# Shaping a minibinder against a WYL domain-containing protein

The target is a WYL domain-containing protein from Dorea.

Target sequence: MSTPHKEKLIRVFQLFQTTDEKTPMNAVQVSQKLEEEYGMENVHRTSIYDDVRLLQSCGYPIKQAENSHKGWYMEKHLLEDWEIKLMLDSVQQARCVSVHDANEIRNKLLNLTSQRGRSRLISSSHF

Starting binder sequence: SLYREISLKIANIIKKLAEGAAAEPSGLTKADLKKLVRMLSNVSYGQVDDESRRIIDAAKASV

Every structure here is a computed model, and every verdict on binding is a prediction from such models rather than a measurement.

## Helix 1 and the turn into helix 2

The first step puts lysine in place of the binder's Ile10, a helix 1 residue resting against target Leu86. Predicted binding is improved, and this design becomes the parent, the best so far and the base for further substitutions. Lys10 keeps the old contact, adds target Met87 and hydrogen bonds to target Ser90. Its long carbon stem and polar tip probably suit this border between hydrophobic and polar surface.

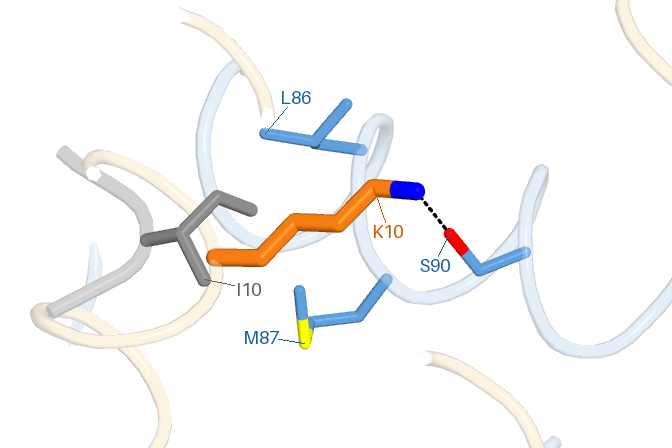
Lysine in place of Ile10, with the old side chain gray, the new one orange, and target Leu86, Met87 and Ser90 blue. Dashes in these pictures mark polar contacts in a single prediction; the description keeps to bonds found in a majority of the models.

Next come methionines in place of Lys9 and Ile13, with glutamate in place of Lys16. In the parent, Lys9 touches target Trp82, Ile13 sits among target Leu79, Glu83, Leu86 and Met87, and Lys16 touches Leu79 and forms a salt bridge with Glu83. The combination is predicted to be very harmful and is dropped. The variant cannot be placed reliably on the target, so its contacts are unknown. Repulsion between binder Glu16 and target Glu83 is plausible, but no single substitution can be blamed.

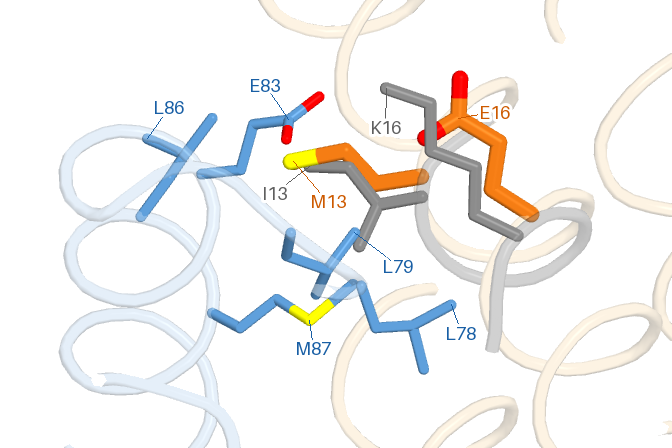
Methionine in place of Ile13 and glutamate in place of Lys16, with target Leu78, Leu79, Glu83, Leu86 and Met87.

At the start of helix 2, glutamate goes in place of Gly27, which makes a backbone hydrogen bond to target Lys108. Predicted affinity increases, and the substitution is kept. Glu27 retains that bond, lies against Lys108 and hydrogen bonds to target Asn111. A side chain here likely reaches surface that glycine cannot, although contacts elsewhere also rearrange.

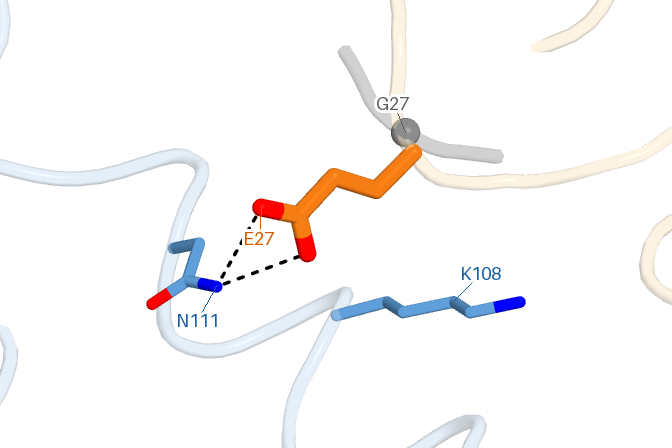
Glutamate in place of Gly27, with target Lys108 and Asn111.

Back on helix 1, leucine is tried in place of Lys16, the partner of target Leu79 and Glu83. Predicted binding is greatly reduced, so lysine stays. Leu16 only grazes target Leu78 and Leu79, apparently giving up the salt bridge for very little hydrophobic contact.

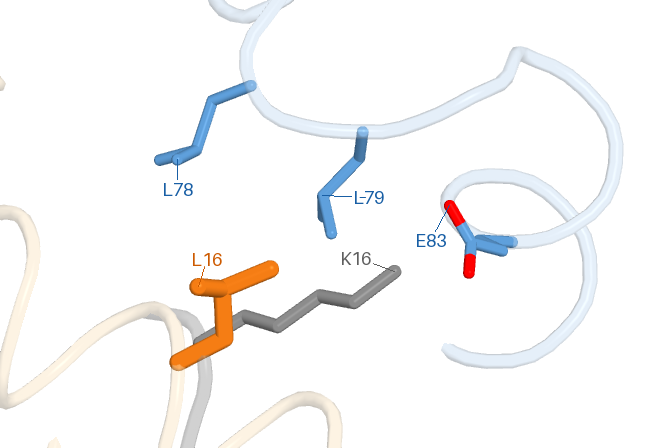
Leucine in place of Lys16, with target Leu78, Leu79 and Glu83.

In the binder's loop, isoleucine goes in place of Glu24, which touches and hydrogen bonds to target Tyr60. This is predicted to weaken binding, and the parent stands. Ile24 meets target Phe13 and Tyr60, but that packing may not repay the lost hydrogen bond.

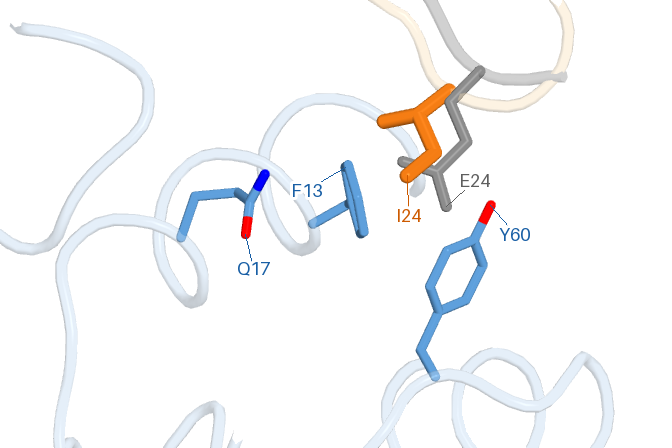
Isoleucine in place of Glu24, with target Phe13, Gln17 and Tyr60.

The next step puts alanine in place of Gly20, a helix 1 residue that just brushes target Leu78. Predicted affinity increases greatly, making this the new parent. Ala20 sits against Leu78 and the binder shifts: its Leu17 also reaches Leu78, its Ile13 meets target Leu86, and its Lys35 forms a salt bridge with target Glu104. Binder Ile14, Glu24 and Glu27 each lose an interaction. The added methyl group may fill a small gap and steady the helix, since alanine favors helices far more than glycine does.

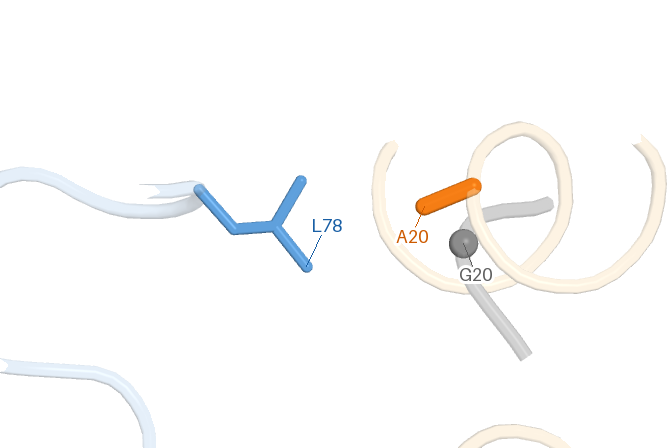
Alanine in place of Gly20, with target Leu78.

## Along both helices

On helix 2, isoleucine goes in place of Val43, which contacts target Ser90, Val91 and Ala94. Predicted binding is essentially unchanged, and the parent keeps valine. Ile43 also reaches target Val97, an addition that seems to count for little.

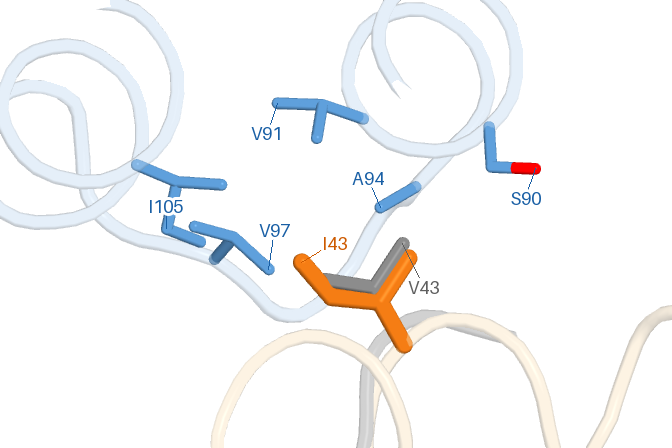
Isoleucine in place of Val43, with target Ser90, Val91, Ala94, Val97 and Ile105.

Methionine is then tried in place of Leu17, which lies against target Leu78 and Leu79. Predicted affinity decreases, and the variant is set aside. Met17 touches target Leu79, Met87, Leu109 and Leu112, but the binder moves. Although its Glu24 and Glu27 regain contacts, its Lys35 loses the salt bridge and its Leu36 leaves target Lys108 and Leu109. The longer side chain may gain its contacts at the expense of helix 2.

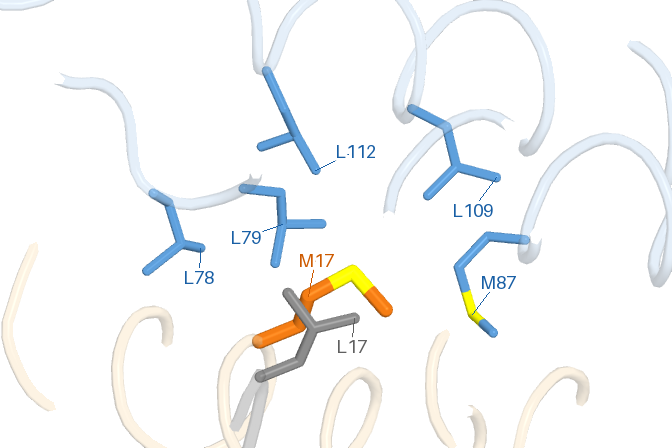
Methionine in place of Leu17, with target Leu78, Leu79, Met87, Leu109 and Leu112.

Lysine in place of Ala31 alters a helix 2 position with no consistent target contact. It is predicted to be harmless but brings no gain, and is not kept. Lys31 finds no lasting partner either, which likely explains the result.

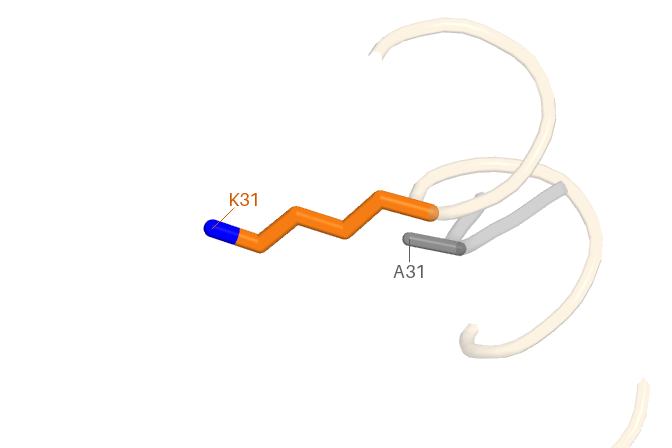
Lysine in place of Ala31, with no target residue near enough to draw.

Glutamine follows in place of Ile13, which nestles among target Leu79, Glu83, Leu86 and Met87. This is predicted to weaken binding severely, so isoleucine remains. No dependable arrangement of the complex emerges. A polar amide is probably a poor match for this largely hydrophobic patch, where it would shed water and find few hydrogen bond partners.

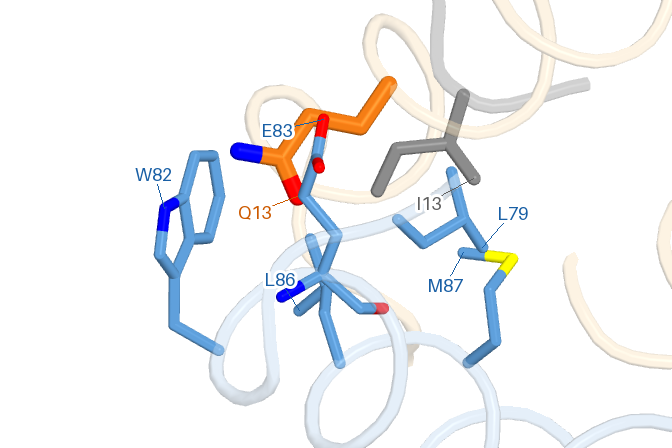
Glutamine in place of Ile13, overlaid on the parent's pose, with target Leu79, Trp82, Glu83, Leu86 and Met87.

One step combines isoleucine in place of Leu17, glutamate in place of Leu28 and isoleucine in place of Val43. Beforehand, Leu17 touches target Leu78 and Leu79, Leu28 has no regular partner, and Val43 touches target Ser90, Val91 and Ala94. The set is predicted to be helpful, and all three enter the parent. Ile17 now meets target Leu112, Glu28 skims target Arg11, and Ile43 adds target Ile105. Binder Ile14 regains target Met87, while binder Ile13 loses target Leu86. Since Ile43 alone makes no clear difference, the gain probably involves the other substitutions or their interplay.

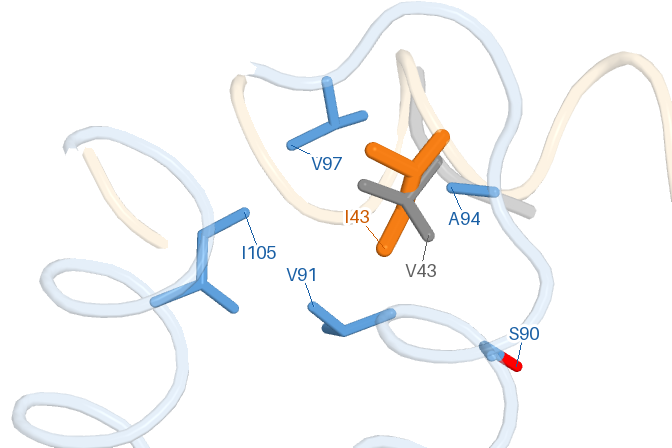
Isoleucine in place of Val43 within the combined step, with target Ser90, Val91, Ala94, Val97 and Ile105.

## The face of helix 2 and the start of helix 1

Leucine goes in place of Thr29, which hydrogen bonds to target Gln14. Predicted binding is reduced, and threonine stays. Leu29 has no hydroxyl group and holds no stable contact with the target, so the missing bond is the likely cost.

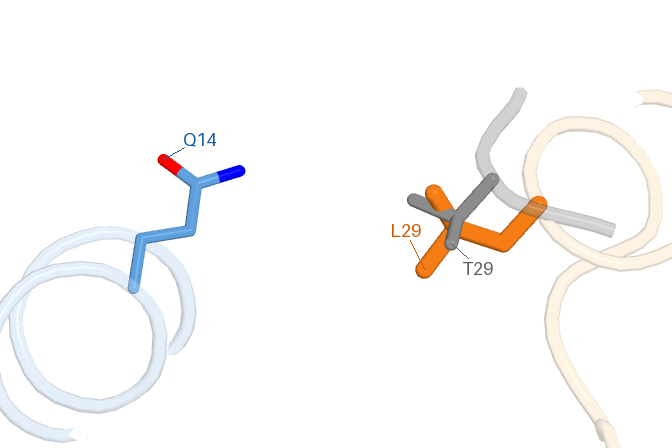
Leucine in place of Thr29, with target Gln14.

Next is glutamine in place of Leu40, which contacts target Met87, Ile105 and Leu109. Predicted affinity holds about level, and the parent is retained. Gln40 keeps only Met87. Target Ser90 loses its contacts with binder Lys10 and Ile43 but gains a hydrogen bond from binder Ser44. That may compensate in part, though the contacts do not fully explain the tolerance.

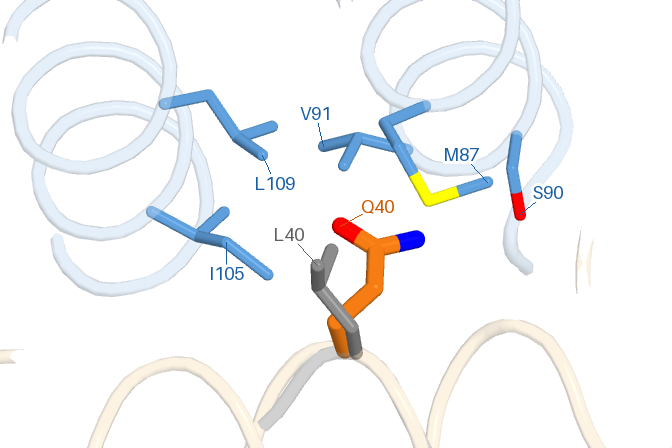
Glutamine in place of Leu40, with target Met87, Ser90, Val91, Ile105 and Leu109.

Another step puts glutamate in place of Lys35, lysine in place of Gly46 and asparagine in place of Gln47. In the parent, Lys35 pairs with target Glu104, Gly46 has no consistent partner, and Gln47 hydrogen bonds to the side chain and backbone of target Ser90. Predicted binding is about the same, and none is carried forward. Glu35 touches target Lys108 but sits near the like-charged Glu104, while Lys46 and Asn47 make no lasting contact. Binder Tyr45 newly meets target Met87 and Ser90, perhaps offsetting the losses.

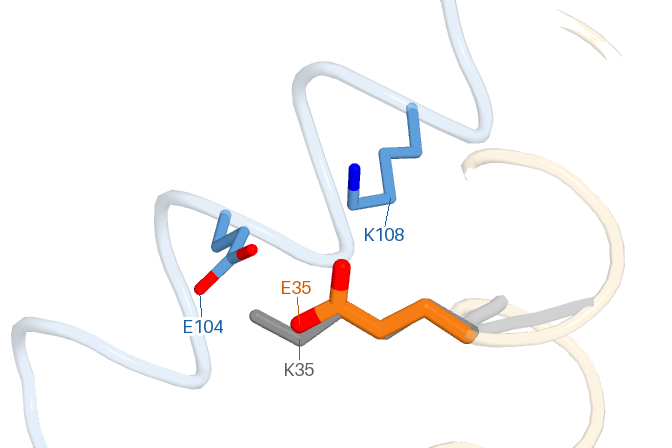
Glutamate in place of Lys35, with target Glu104 and Lys108.

Leucine is tried in place of Ile43, which touches target Ser90, Val91, Ala94 and Ile105. The swap is predicted to be neutral, so isoleucine stays. Leu43 contacts target Val91, Ala94 and Val97, and binder Gln47 loses its hydrogen bonds to target Ser90. This patch appears to accept several aliphatic shapes.

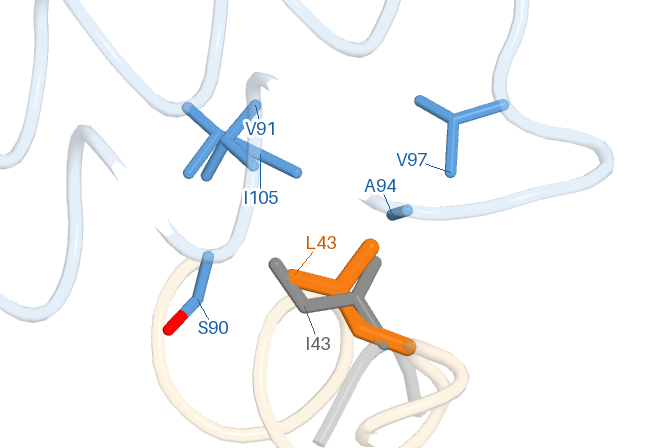
Leucine in place of Ile43, with target Ser90, Val91, Ala94, Val97 and Ile105.

Early in helix 1, threonine goes in place of Ile6, which only brushes target Leu86. Predicted binding is effectively unchanged, and the parent stands. Thr6 makes the same glancing contact, suggesting a position at the margin of the interface.

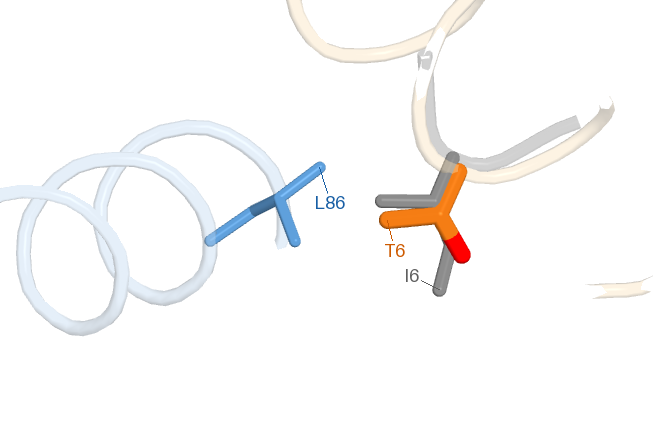
Threonine in place of Ile6, with target Leu86.

## The whole interface

The best design overall carries Lys10, Ile17, Ala20, Glu27, Glu28 and Ile43. Its predicted binding is greatly improved over the start, and its interface is modelled with confidence.

Final binder sequence: SLYREISLKKANIIKKIAEAAAAEPSEETKADLKKLVRMLSNISYGQVDDESRRIIDAAKASV

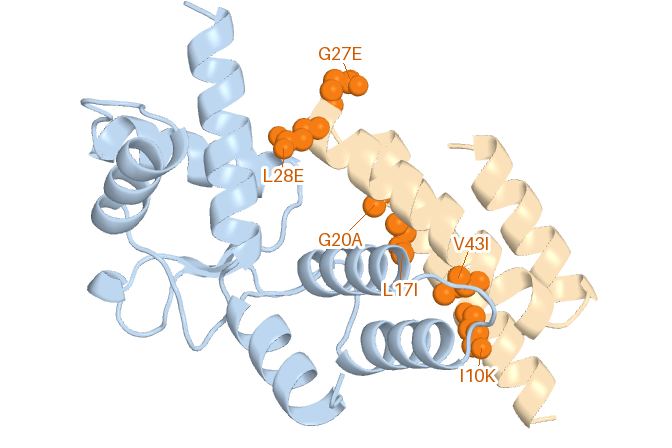
The final complex, with the target pale blue, the binder pale orange and the side chains that differ from the start as orange spheres.

On binder helix 1, the predictions favor hydrophobic Ile13 against target Leu79 and Met87, positive Lys16 opposite target Glu83, and alanine rather than glycine at position 20 beside target Leu78. They also favor lysine at position 10, long enough to reach target Ser90. Leucine or isoleucine can serve at position 17, though isoleucine is tested only in combination.

On binder helix 2, they favor glutamate at position 27 near target Lys108 and Asn111, and a hydrogen bonding threonine at position 29 for target Gln14. Binder Leu36, Met39, Leu40 and Ile43 cover the hydrophobic surface around target Ile105, although position 40 tolerates glutamine and position 43 accepts valine or leucine. Binder positions 6 and 31 seem to matter little.

The predictions argue against glutamine at binder position 13, losing the positive charge at 16, methionine at 17, and hydrophobic replacements at 24 or 29 where those residues hydrogen bond to the target.